The target was a CRISPR-associated Cas family protein.

Target sequence: MSRISIFMESCNGKFPNENSMLSVSFIKNILNAENKDFAKNIFNYGEERKNNKQIKDINTAIYIPNLIRSKNELLVDGDIIFNISFYNYSMFSKLYNGILKVKELEYKGYRFKIKNIKIHKEHEIKENGVIFKTMSPIIVKNKEGKYLDVEDSNYIECLNYIANLTLESVRGSGLRKPLEFIPLNFKKRVLKEKIRGFKVREFYYINAYAGTFFLKGDMEDLNALYKMGIGYRRTENAGMVDILK

Starting minibinder sequence: MTDDEMEAMSQSIINQVEASGFDHEDLEIIKGIAKFLLGYVRRTKGKKGSITQADASEIVLFLNRINQDLLAELS

All structures and binding outcomes described here were computed, not measured.

Round 1 made the edit I33M in the binder's second helix, which produced far weaker predicted binding than the parent sequence, the best design so far. Ile33 had rested against the target's Leu184 and Thr212, whereas the methionine variant could not be placed reliably. A longer side chain probably did not fit there.

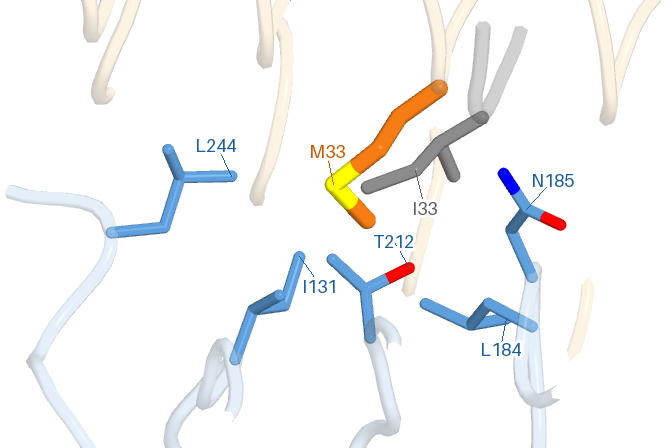
I33M near target Leu184 and Thr212, with the old side chain in gray, the new one in orange and target residues in blue. In every panel, a dashed line is a polar contact in that particular model; the text counts only contacts that most of the models share.

In round 2, the F36W variant had a predicted affinity similar to that of the parent sequence and was not kept. On helix 2, tryptophan preserved the phenylalanine's contact with target Leu184 and added a hydrogen bond to its backbone, while binder Leu70 settled against target Lys245. These additions brought no evident benefit.

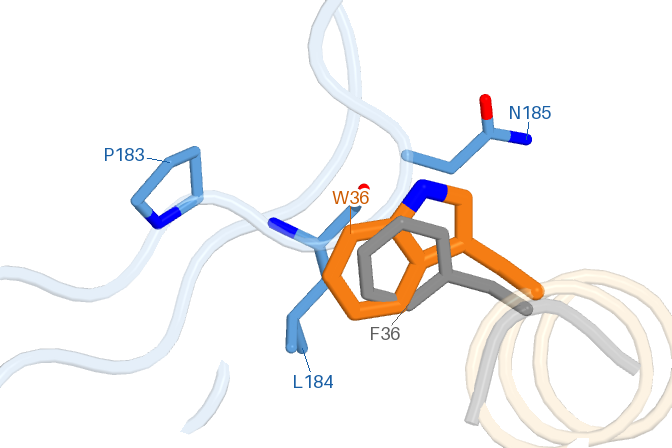
F36W beside target Pro183, Leu184 and Asn185.

Round 3 tested E58D, in helix 3, and the computed verdict was strongly detrimental. Glu58 had lain against the target's Phe214 and Lys216, forming a salt bridge with the lysine. Aspartate, shorter by a methylene, kept the bridge but lost the packing, which suggested that reach mattered here and charge alone was insufficient.

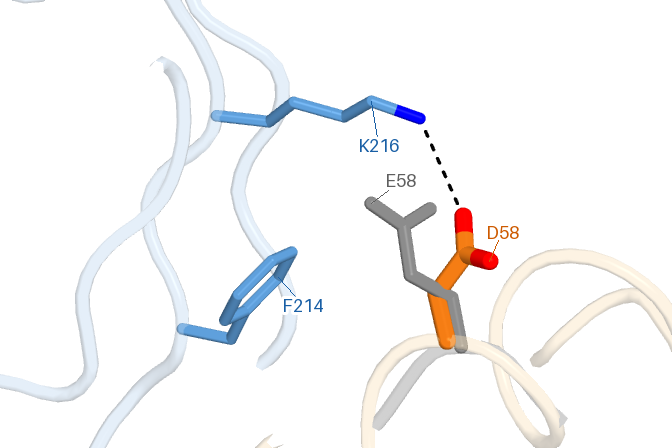
E58D with target Phe214 and Lys216.

In round 4, I33K was expected to weaken binding greatly. Isoleucine's fit against target Leu184 and Thr212 gave way to a complex with no dependable arrangement. Lysine is long and flexible like methionine, and burying its charge may have added to the cost.

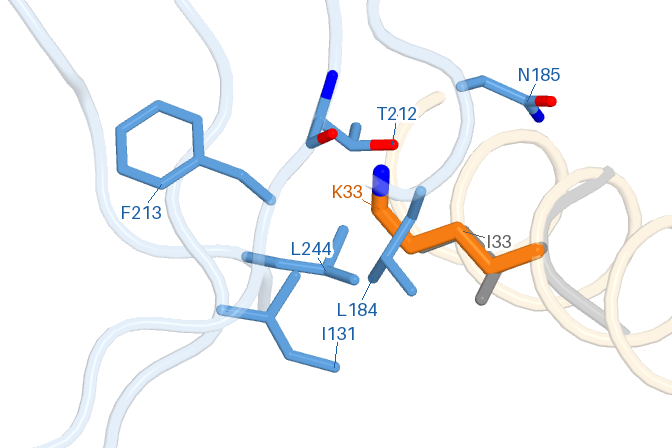
I33K laid onto the earlier design's pose, near target Ile131, Leu184 and Thr212.

The outcome of G32Y in round 5 was a much less stable modelled complex. The backbone of Gly32, in helix 2, had formed a hydrogen bond with target Asn185. Tyrosine leaned on that asparagine without making the bond, perhaps because its ring held the helix away.

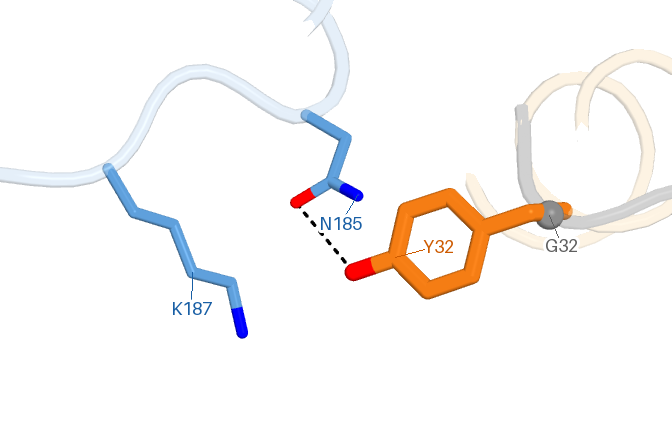
G32Y next to target Asn185 and Lys187.

Against the parent sequence, L37R in round 6 was predicted to be far worse. Leu37, on helix 2, had only grazed target Leu184, yet the arginine variant had no convincing placement. So slight a contact did not explain the result; the leucine may have supported the binder's own fold.

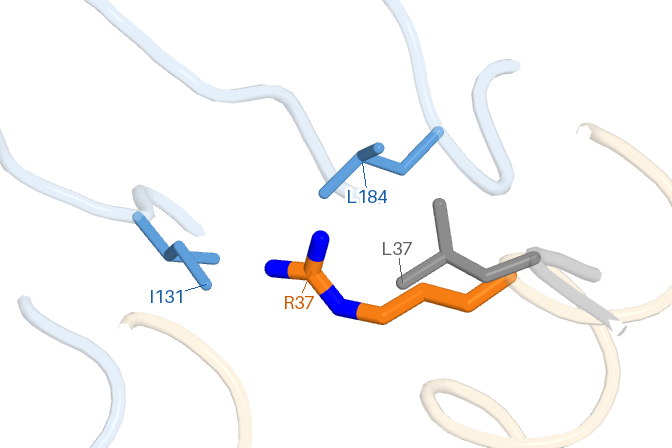
L37R laid onto the earlier design's pose, with target Ile131 and Leu184.

Round 7's edit, D26V, produced much weaker predicted binding. Asp26, in helix 2, had formed a salt bridge with target Lys133 and sat against target Leu244. Valine could not pair with the lysine and hardly reached Leu244, which also lost its contact with binder Ile30. A new contact between binder Phe62 and target Glu127 apparently could not make up for the missing polar anchor.

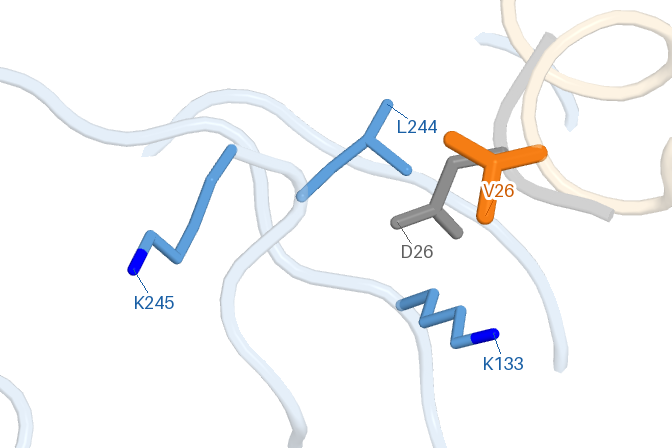
D26V among target Lys133, Leu244 and Lys245.

In round 8, the D26N variant had higher predicted affinity and became the parent sequence. Asparagine exchanged the salt bridge to target Lys133 for a hydrogen bond, stayed against Leu244 and gained a hydrogen bond to the backbone of target Lys245. An amide is about the size of a carboxylate but can donate hydrogen bonds as well as accept them, which likely suited this site.

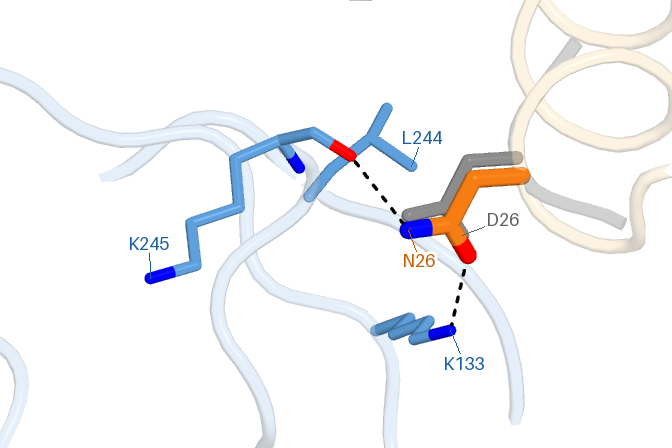
D26N among target Lys133, Leu244 and Lys245.

Round 9 tested I33T, which was computed to be beneficial and joined D26N in the parent sequence. Threonine kept isoleucine's contact with target Leu184 and turned the packing against target Thr212 into a hydrogen bond. Elsewhere, binder Phe36 met target Asn185, and binder Leu63 and Ile66 met target Ile131. A compact, branched side chain with a hydroxyl may have let both helices sit closer.

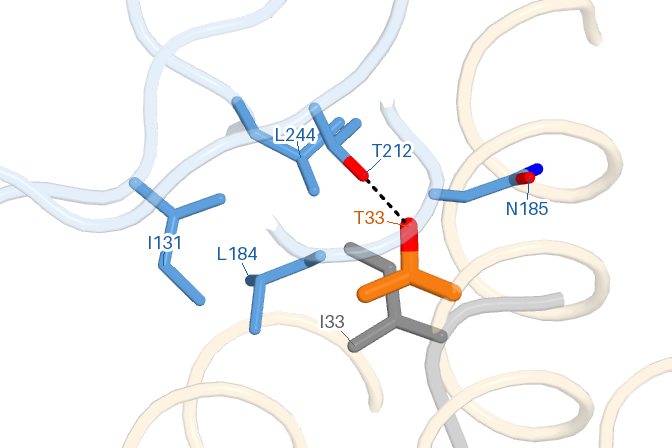
I33T near target Ile131, Leu184, Asn185 and Thr212.

In round 10, D55L was expected to weaken binding. Asp55, on helix 3, lay near the like charge of target Glu180, but it also touched target Ile182 and, in this parent sequence, formed a salt bridge with target Lys216. Leucine contacted Ile182 and target Phe214 but gave up the bridge, and binder Glu58 lost its own contact with Phe214. Those losses seemed to outweigh any relief from repulsion.

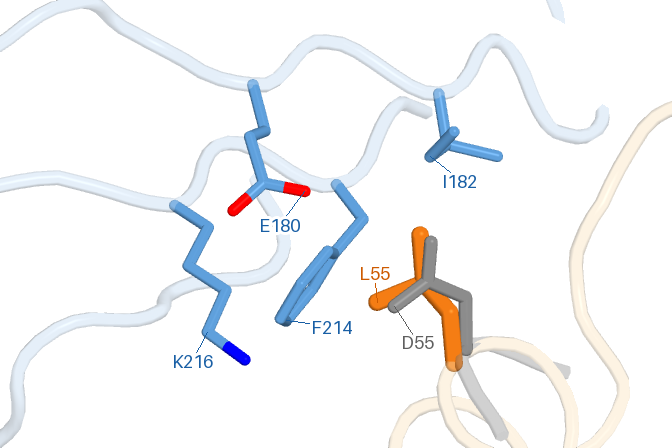
D55L with target Glu180, Ile182, Phe214 and Lys216.

The outcome of N26G in round 11 was a less stable modelled complex. Without a side chain, the position lost its hydrogen bonds to target Lys133 and the Lys245 backbone, and only brushed Leu244. Glycine's flexibility may also have loosened the helix.

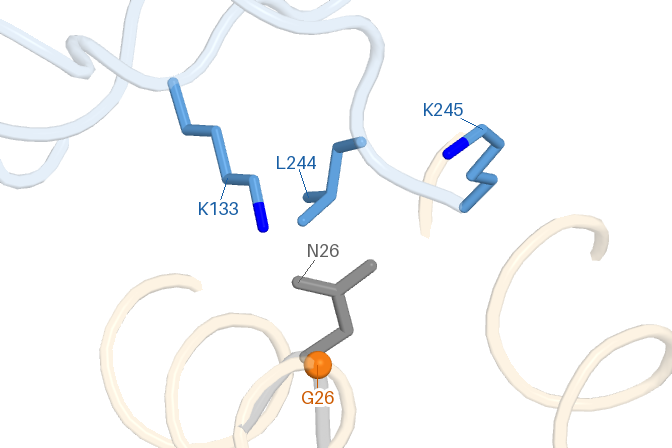
N26G beside target Lys133, Leu244 and Lys245.

Compared with the parent sequence, I59M in round 12 came out far worse in the prediction. Methionine reached from helix 3 to the same target residues as isoleucine: Ile182, Leu184 and Phe214. However, the binder's Asn26, Phe36 and Phe62 lost their packing against the target's Leu244, Asn185 and Gly129, respectively. The change in shape probably shifted how the whole binder sat.

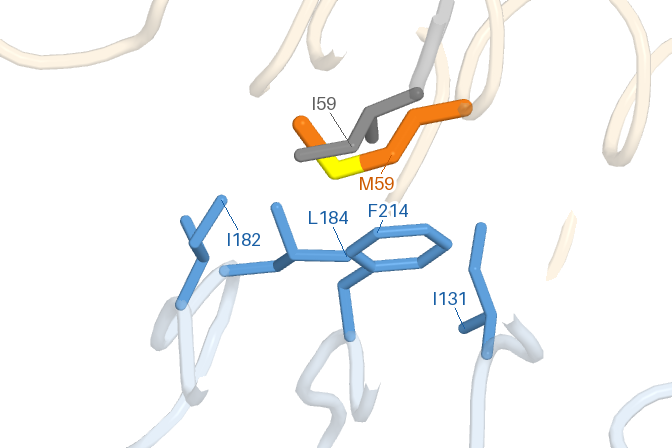
I59M facing target Ile131, Ile182, Leu184 and Phe214.

In round 13, L70Q produced far weaker predicted binding. Leu70, on helix 3, had made only glancing contact with target Lys245, but with glutamine the binder's position became uncertain. That contact offered little explanation, though a polar residue might have disturbed packing within the binder.

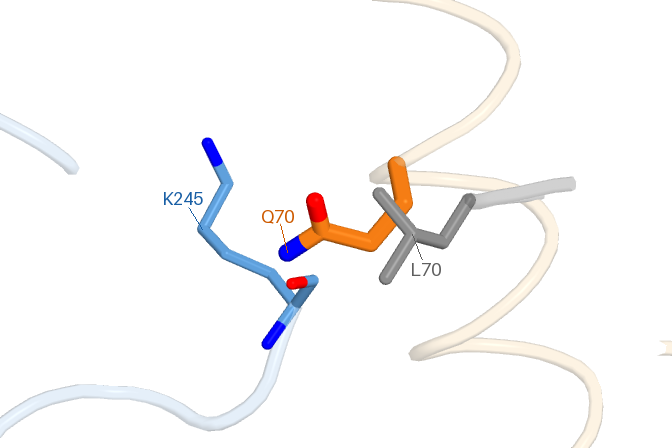
L70Q laid onto the earlier design's pose, near target Lys245.

Round 14's variant, I51F, had lower predicted affinity than the parent sequence. At this binder loop position, both side chains lay against target Ile182, so the contacts did not account for the difference. The rigid ring may simply have been a poorer fit.

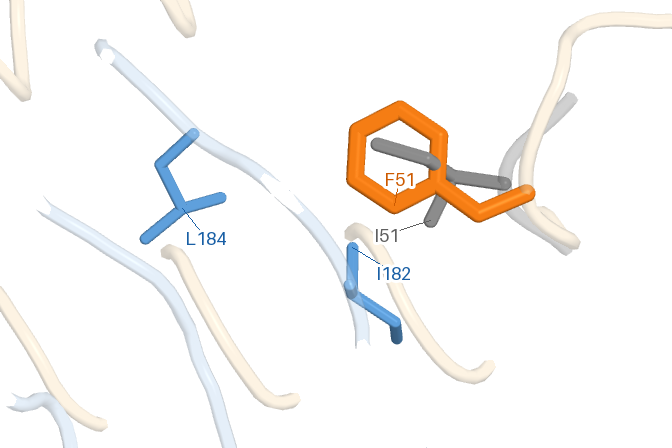
I51F next to target Ile182 and Leu184.

Round 15 tested L70F, and the computed verdict was strongly detrimental. Like leucine, phenylalanine scarcely reached target Lys245. Farther off, binder Asn26 lost its contact with target Leu244 and its hydrogen bond to the Lys245 backbone, and binder Ile66 parted from target Ile131. Together with the glutamine result, this suggested that both leucine's shape and its nonpolar character mattered.

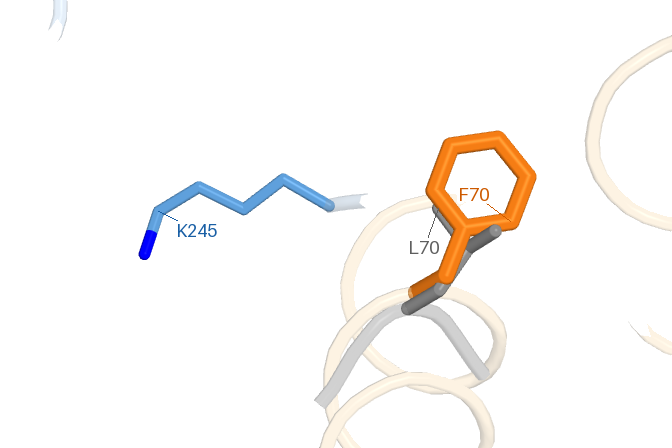
L70F near target Lys245.

In round 16, F36Y was expected to leave binding essentially unchanged, and phenylalanine stayed in the parent sequence. Either ring covered target Leu184 and Asn185, and the hydroxyl added no contact. As with tryptophan, an aromatic face seemed to be enough.

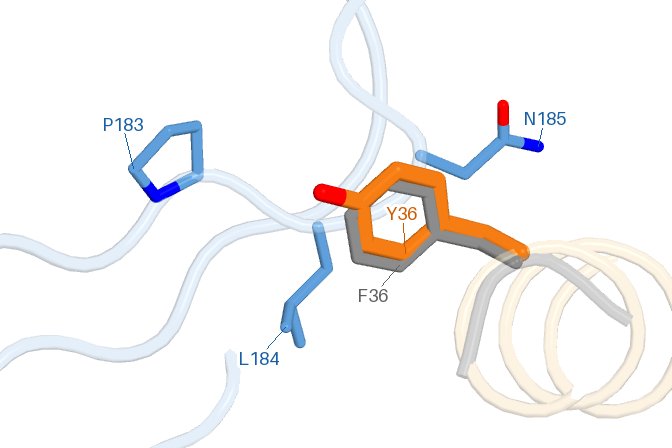
F36Y beside target Pro183, Leu184 and Asn185.

The outcome of L37G in round 17 was a greatly destabilized modelled complex. Leucine's faint touch on target Leu184 gave way to no lasting contact, and binder Ile66 came off target Ile131. With arginine and glycine both faring badly, Leu37 plausibly helped to hold the binder's helices in position.

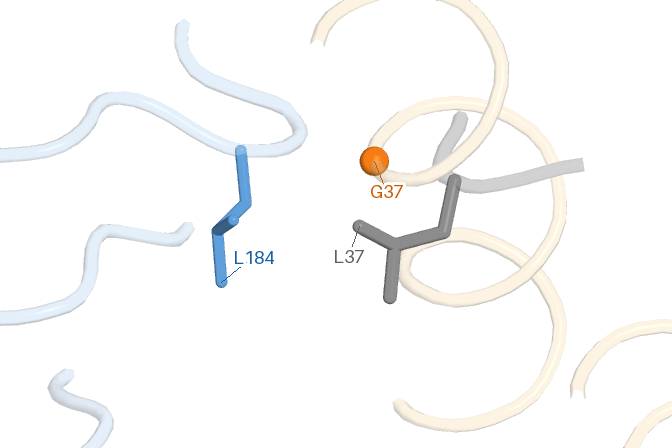
L37G with target Leu184.

Set against the parent sequence, N26K in round 18 was predicted to be far worse. Lysine replaced asparagine's contacts with target Lys133, Leu244 and Lys245 with a hydrogen bond to the backbone of target Ile243. Binder Glu73 gained a salt bridge to Lys245, but binder Thr33 lost hold of target Leu184 and Thr212, and binder Ile66 left target Ile131. A long, positive side chain among the target's lysines may have pushed the binder out of place.

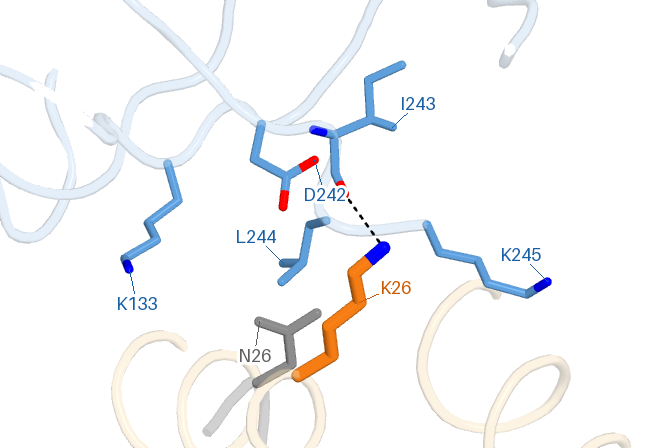
N26K among target Lys133, Ile243, Leu244 and Lys245.

The best design in the series carried D26N and I33T, and was predicted to bind far better than the start.

Final sequence: MTDDEMEAMSQSIINQVEASGFDHENLEIIKGTAKFLLGYVRRTKGKKGSITQADASEIVLFLNRINQDLLAELS

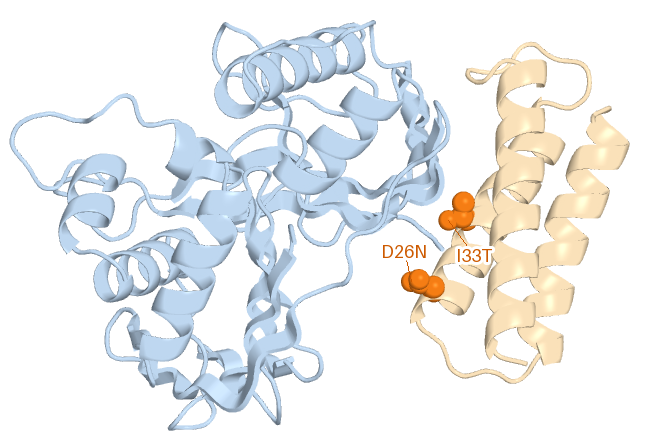
The whole final complex, with the target in pale blue, the binder in pale orange and the side chains changed by D26N and I33T as orange spheres.

Overall, the predictions favored a binder that covered the target's nonpolar strand residues with closely fitting side chains. Binder Ile59 lay on target Ile182, Leu184 and Phe214, with binder Ile51 also on Ile182, while the binder's Phe62, Leu63 and Ile66 gathered around target Ile131. Binder Ile29 and Ile30 covered Leu244 in a target loop. Binder position 36 accepted each aromatic residue tried.

Among polar contacts, the predictions favored small hydrogen-bonding residues on helix 2: asparagine at 26 for target Lys133 and the Lys245 backbone, and threonine at 33 for target Thr212. On helix 3, they favored keeping Asp55 and the full length of Glu58 opposite target Lys216. Binder Arg65 paired with target Glu127, although it was never varied.

The binder edits to avoid, by these predictions, were long side chains at 33, bulk at 32, loss of the hydrogen-bonding fit at 26 and reshaping of the isoleucines at 51 and 59. Leu37 and Leu70 were also best retained, even though they hardly met the target.